# Minibinder substitutions against an Anaeromyxobacter response regulator receiver protein

The starting design was an 82-residue helical minibinder that lay against its target, a response regulator receiver protein from Anaeromyxobacter, using its first and third helices.

Target sequence: MQAVQPPSTTPEARDPARARPLVLHVEDDEATRYLVARLLTRGGFDVVGAATGREALARLEDRPDAIVLDVKLPDITGFQLCRHLRGDPRSASVPIIHLSASHPLPEDQRYGLAVGADAYLVHPVDGAVLTETLRRLMDRSTGHPPPPQAG

Starting binder sequence: QRKDYRFYRRIIRRFVDLLRKLPGSDADDKEILQKIDKILEEYEDESEPEDDDREYRKEQKRFIRYHREFLIDEIREFRRRR

Predicted structure:
Amino acid sequence: MQAVQPPSTTPEARDPARARPLVLHVEDDEATRYLVARLLTRGGFDVVGAATGREALARLEDRPDAIVLDVKLPDITGFQLCRHLRGDPRSASVPIIHLSASHPLPEDQRYGLAVGADAYLVHPVDGAVLTETLRRLMDRSTGHPPPPQAG
Amino acid sequence: QRKDYRFYRRIIRRFVDLLRKLPGSDADDKEILQKIDKILEEYEDESEPEDDDREYRKEQKRFIRYHREFLIDEIREFRRRR
């Protein structure tokens, strides 16, 4: 019942040795991983990629500041991965965004948020929307609802 | 439902191919822009049939335009560093 404290005024990396926040991007399509990494780098983030849910879990040792999940992955769904991440102490409080082309319906969005994601974005989304959403979630990692998203 | 997903993936792959060719290319920026514009024309020709959601098509066009501008800026940044 404690009042929720807003995060600091600017997003910052959880690891003080980092100059830029680290995003884990989980996406099986190599071209999409490349493009999103370029968009996020331009937005002021460092990015590490994972092509599968298993690789994403291994990448938690890098201590990402936020996670962007595609729903369609070769080993598990991004929804299942989100549930695992919320159950893992390394990532339970890390902002999670679903970013999906394959699951665009409002029902998919409601389900993605219900399993624990902080936002749900549907392709096609531009990089400014993605980076702005990440910054807001990292500023408000506690206590604030995510803003509505336009695709 | 997933028809738009496949078209989207095709566009991204074509743009990434252009980005990856920049280090080995002396192509004029106009030539690169013409290739980008040709991709956009092919996508628009392939993107019908009748969609149930005209707003989704508008969003696809905004996405493509944003990434065209992004590619142009990447080309300029790459040329500047070389």

All structures and binding effects described here were computed with a model, and none was measured.

On binder helix 1, Y5 and Y8 rested against the target loops carrying A101, S102 and H123. Binder I12, V16 and L19 followed the target helix bearing A31, Y34 and L35, while R9, R13 and R20 paired with nearby target acids. On binder helix 3, F63, Y66, H67 and F70 covered a patch including target L35, L39 and P124, and D73 and E74 formed salt bridges with target R42 and R38, respectively.

Each trial made substitutions in the parent sequence, meaning the best binder so far, and was compared with it.

## Trial 1: R20->K

R20->K was predicted to be neutral. Lysine kept arginine's salt bridge to target E30 and its packing on target Y34, suggesting that either long, positive side chain could serve here. Binder D73 lost its salt bridge to target R42 at no evident cost. The parent sequence was kept.

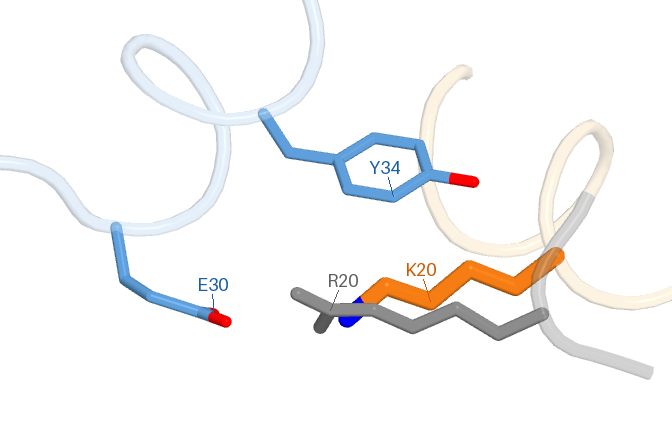
Binder R20->K beside target E30 and Y34, with the old side chain in gray, the new one in orange and target residues in blue. Dashes in these pictures mark polar contacts in a single prediction; some don't hold up in repeat predictions, and the text doesn't count them.

## Trial 2: I12->T

The model made the binder more likely to bind with I12->T. Isoleucine had touched target A31 and L35, whereas the smaller threonine touched only A31. On helix 3, binder R62 and Y66 gained packing on target P124, and Y66 gained a hydrogen bond to the backbone of target V125. Binder R9, Y66 and H67 lost contacts with target E27, D126 and L35, respectively. Less bulk at position 12 may have let helix 3 settle differently against the target loop. This variant became the parent sequence.

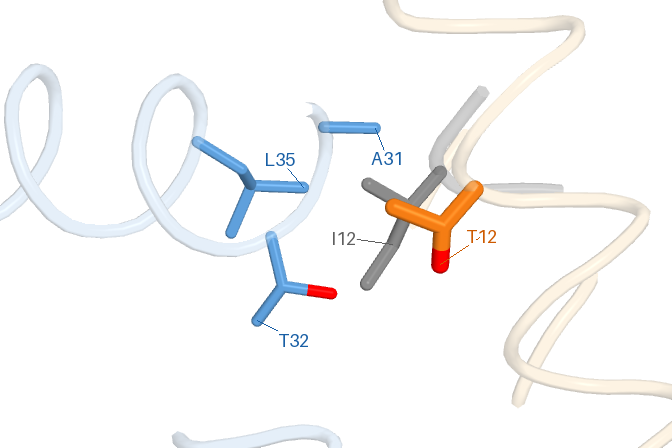
Binder I12->T with target A31, T32 and L35.

## Trial 3: R20->S, Y66->R and E74->Q

Together, R20->S, Y66->R and E74->Q were predicted to be strongly deleterious, and the model could not place the binder reliably. The substitutions removed the charges paired with target E30, R38 and R42, along with the ring that lay on target L35, P124 and V125. Any of these losses could have contributed, and none was carried forward.

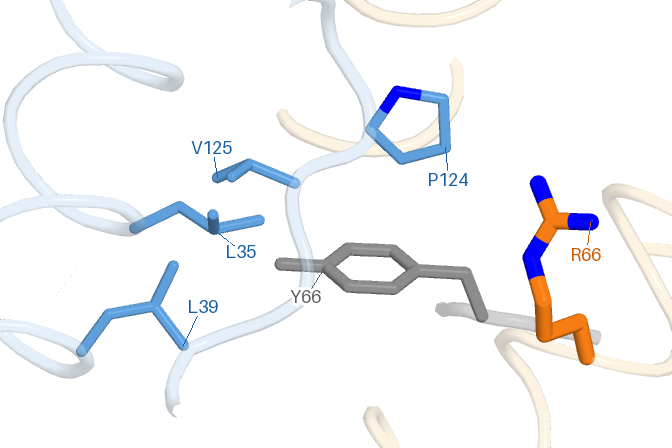
Binder Y66->R with target L35, L39, P124 and V125, the variant laid onto the parent sequence's pose.

## Trial 4: Y5->N and E74->Q

With Y5->N and E74->Q, the binder was less likely to bind, by the model. Y5 had packed on target K72, A101 and S102, but the short asparagine reached only S102. Uncharged Q74 made a hydrogen bond to target R38 in place of salt bridges to R38 and R42. Both sites lost contacts, so the cost could not be assigned to either, and the parent sequence stayed.

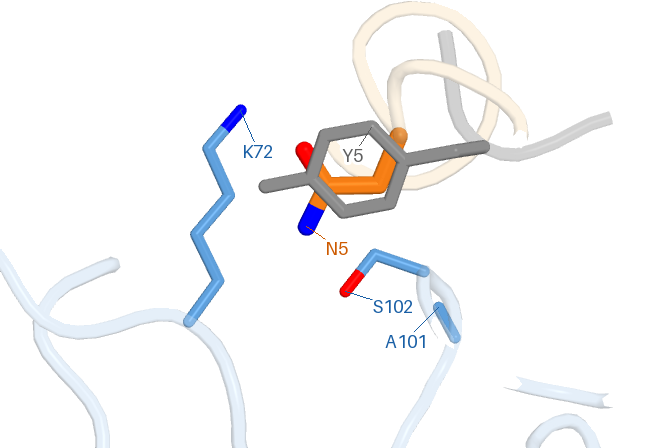
Binder Y5->N with target K72, A101 and S102.

## Trial 5: Y8->T and L19->E

The pair Y8->T and L19->E was predicted to be very harmful, leaving the binder's position uncertain. Y8 had packed on target A101, H123 and P124 and hydrogen-bonded to H123, a span threonine was probably too short to cover. The other substitution put a charge where leucine had met target Y34. Their effects were not separated, and both were dropped.

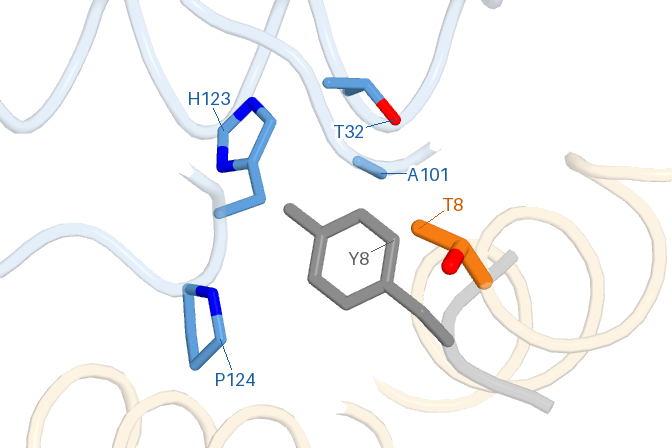
Binder Y8->T with target T32, A101, H123 and P124.

## Trial 6: V16->I, Y66->W and F70->E

Combining V16->I, Y66->W and F70->E made binding far less likely, by the model, and gave no dependable pose. The first two added bulk where the binder already met target A31 and Y34, and target L35, P124 and V125, respectively. The third put an acid in place of a ring lying on target L35, R38 and L39. Crowding or a charge against leucines could explain the result. The parent sequence was unchanged.

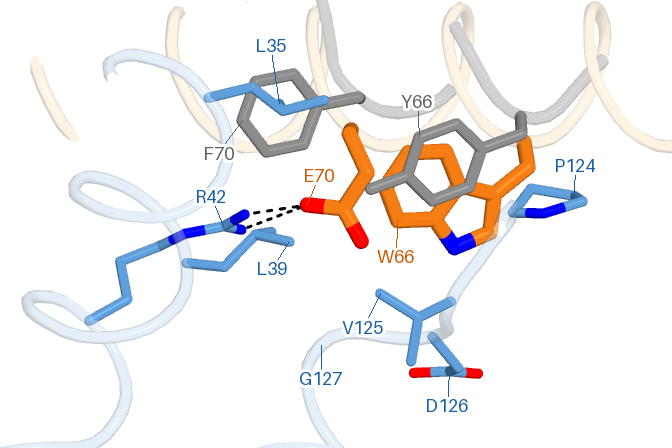
Binder Y66->W and F70->E with target L35, L39, R42 and P124 through G127.

## Trial 7: Y5->R, R13->E and F63->W

Y5->R, R13->E and F63->W were predicted to be deleterious as a set. R5 gained salt bridges to target D28 and D70 and a hydrogen bond to the backbone of target K72, but lost tyrosine's contact with target A101. E13 replaced a salt bridge to target D29 with a nearby like charge, while W63 touched target P124 as phenylalanine had. Repulsion was a plausible but untested cause, and the set was discarded.

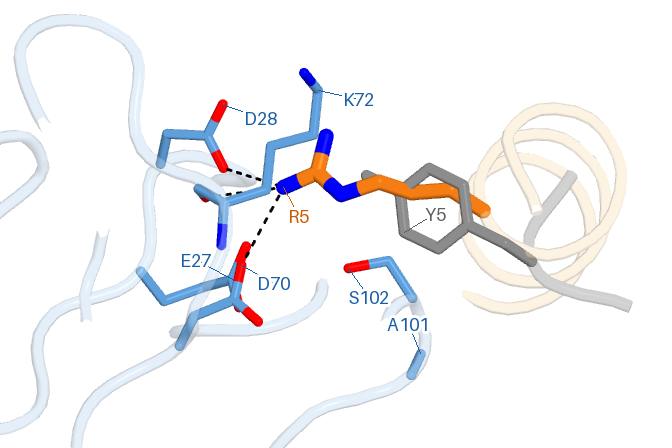
Binder Y5->R with target E27, D28, D70, K72, A101 and S102.

## Trial 8: E74->D

On its own, E74->D was predicted to be very harmful, and no reliable pose emerged. Glutamate had packed against and formed salt bridges with target R38 and R42. Aspartate has the same charge but is one carbon shorter and less favorable in a helix. Since the variant with the longer glutamine in trial 4 had still docked, reach or helix stability may have mattered more than charge alone. E74 was retained.

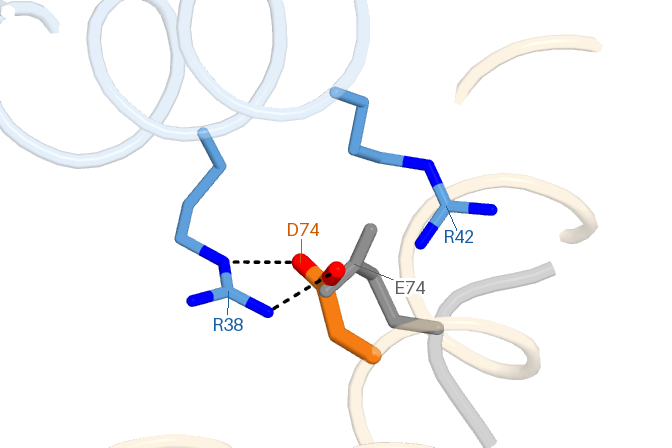
Binder E74->D with target R38 and R42.

## Trial 9: L19->Q and E77->Y

With L19->Q and E77->Y, the model found the binder far more likely to bind. Glutamine stayed against target Y34, as leucine had. E77 had made no lasting target contact, but tyrosine packed on target R42, and aromatic rings often pair well with arginine. Binder R2 also gained contacts with target A101 and S102, including backbone hydrogen bonds. This trial could not divide the credit, and both substitutions entered the parent sequence.

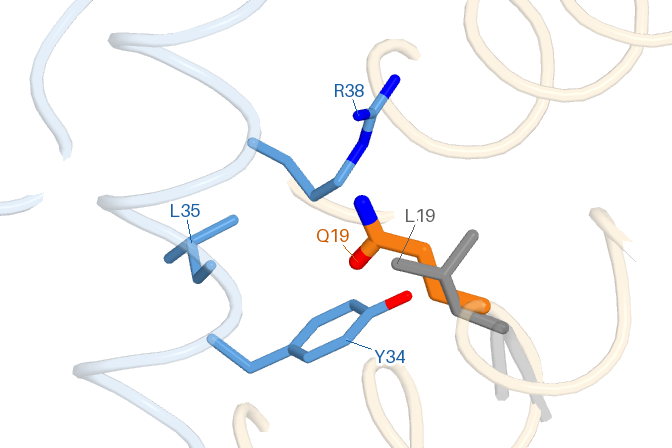
Binder L19->Q with target Y34, L35 and R38.

## Trial 10: R2->E, R13->K and L40->V

The combination of R2->E, R13->K and L40->V was predicted to be beneficial. R2 had contacted target A101, S102, P104 and H123, whereas E2 only grazed target K72. K13 merely brushed target A31, on which arginine had packed, and position 40 on helix 2 stayed off the interface. Binder Q1 gained packing on target P104, but the contacts did not readily explain the improvement. All three were carried forward.

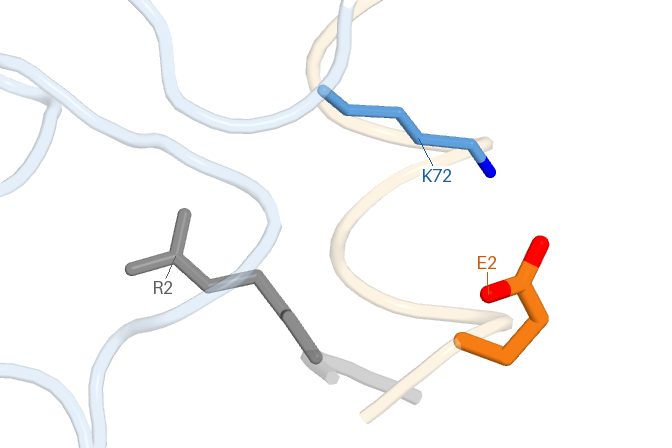
Binder R2->E near target K72, with the old binder laid onto the new pose.

## Trial 11: F78->Y

F78->Y was predicted to be harmless, though no real gain. Both rings packed on target R38, and tyrosine added a hydrogen bond to it. That bond may have been worth little more than the bonds to water it replaced. The parent sequence kept F78.

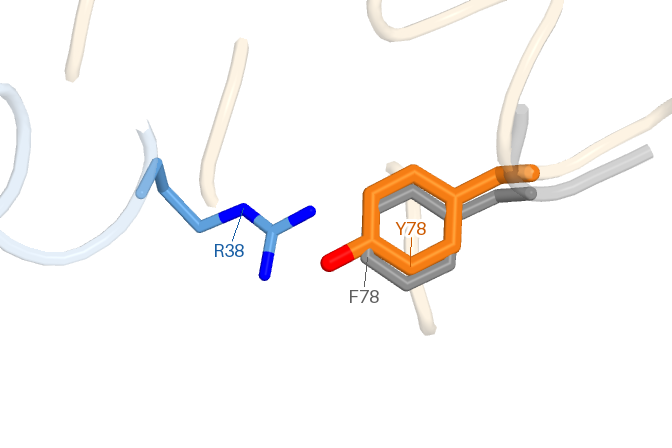
Binder F78->Y with target R38.

## Trial 12: Q19->L

Restoring leucine with Q19->L left the binder less likely to bind, by the model. Leucine packed on target R38 as well as Y34, so more contact did not mean a better prediction. A neutral polar side chain may have suited this spot between tyrosine and arginine better. The result suggested that glutamine had contributed in trial 9, and Q19 stayed.

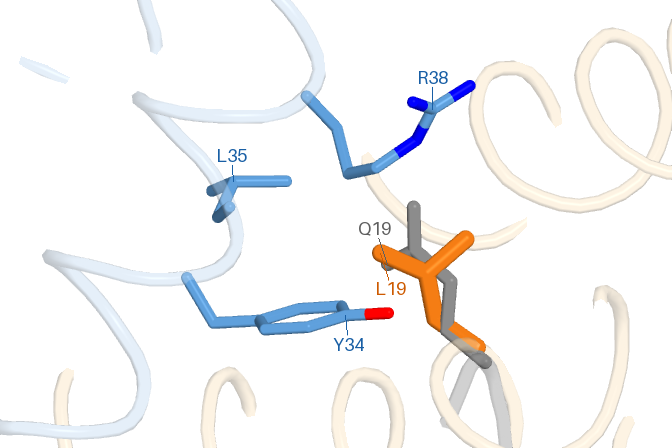
Binder Q19->L with target Y34, L35 and R38.

## Trial 13: R62->V

R62->V was predicted to be harmful. Arginine had packed on target P124, which the short valine did not steadily reach. Binder Q1 also lost target P104, and new contacts between binder Y8 and target T32 did not compensate. Arginine's length, and perhaps its greater preference for helices, probably mattered. The substitution was dropped.

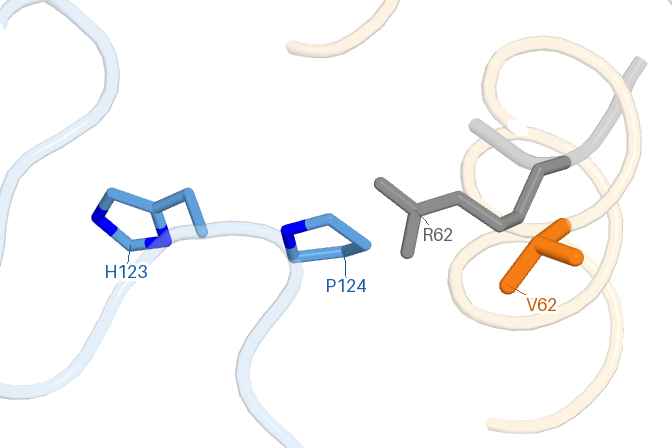
Binder R62->V with target H123 and P124.

## Trial 14: F15->L

The model predicted F15->L to be strongly deleterious. Neither side chain made steady contact with the target, yet binder R62 lost target P124, and binder Y66 lost its packing and backbone hydrogen bond with target V125. F15 may have supported the binder's core, holding helix 3 in position against that loop. It remained in the parent sequence.

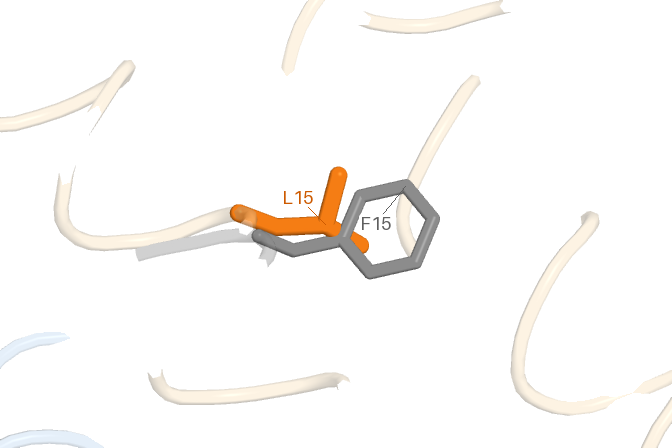
Binder F15->L, with no target residue close enough to be drawn.

## Trial 15: F70->I

For F70->I, the predicted effect was neutral. Phenylalanine had packed on target L35, R38 and L39, and isoleucine kept only L35. A hydrophobic contact with L35 was apparently enough, without an aromatic ring. The parent sequence was left as it was.

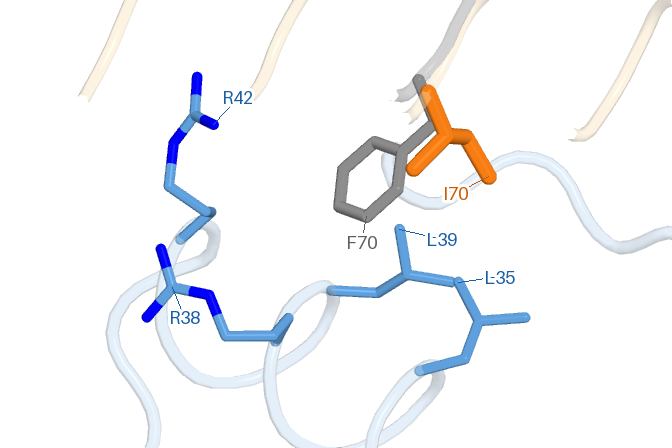
Binder F70->I with target L35, R38, L39 and R42.

## Trial 16: K3->Q, Y8->R and P23->I

A binder carrying K3->Q, Y8->R and P23->I was far less likely to bind, by the model. R8 only skimmed target H123 and P124, losing tyrosine's packing on target A101 and hydrogen bond to H123. Position 3 stayed off the interface, and I23, in a binder loop, just reached target Y34. Binder Q1, Q19 and R62 also lost contacts. Y8 had been replaced in trial 5 too, making it a likely factor, though neither trial isolated it. None of these substitutions was kept.

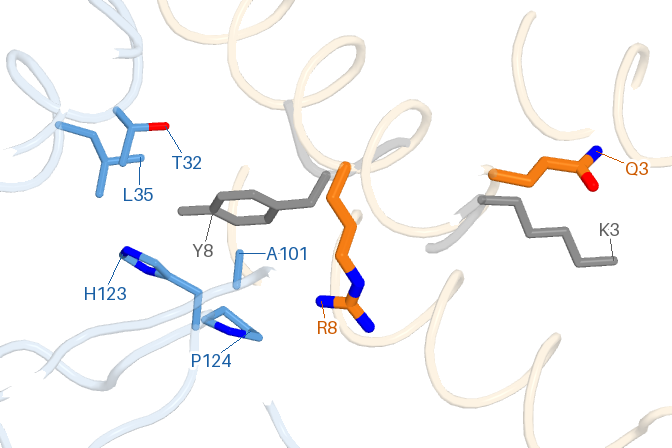
Binder Y8->R and K3->Q with target T32, L35, A101, H123 and P124.

## The resulting design

The best design came from trial 10 and carried R2->E, I12->T, R13->K, L19->Q, L40->V and E77->Y. The model placed it confidently and rated it far more likely to bind than the start.

Final binder sequence: QEKDYRFYRRITKRFVDLQRKLPGSDADDKEILQKIDKIVEEYEDESEPEDDDREYRKEQKRFIRYHREFLIDEIRYFRRRR

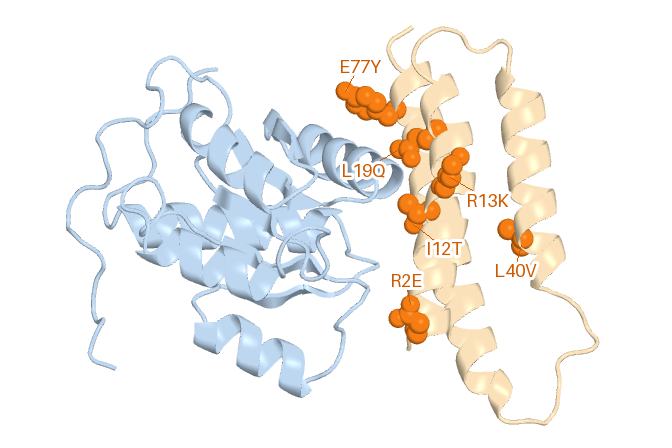
The final complex, with the target in pale blue, the binder in pale orange and side chains that differ from the start as orange spheres.

## What this target wants from a binder

Along binder helix 1, the predictions favored threonine over isoleucine at 12, facing target A31, and glutamine over leucine at 19, against target Y34. The best design also kept V16 on that target helix, R9 paired with target D29, and Y5 and Y8 on the target loops around A101 and H123. The case for those tyrosines rested on combined substitutions. Position 20 accepted arginine or lysine.

Along binder helix 3, the predictions favored a long side chain at 62, which joined F63 and Y66 around target P124 and V125, and tolerated either phenylalanine or isoleucine at 70, over target L35. Target R38 and R42 were met by acids at binder 73 and 74 and rings at 77 and 78, with glutamate strongly preferred to aspartate at 74.

The clearest things to avoid were shortening binder E74 or R62 and shrinking F15, which mattered without touching the target. Variants that replaced Y8 or Y66, or put an acid at 13, 19 or 70, also fared worse in the model, though always alongside other substitutions. An added contact or hydrogen bond was no guarantee of better predicted binding.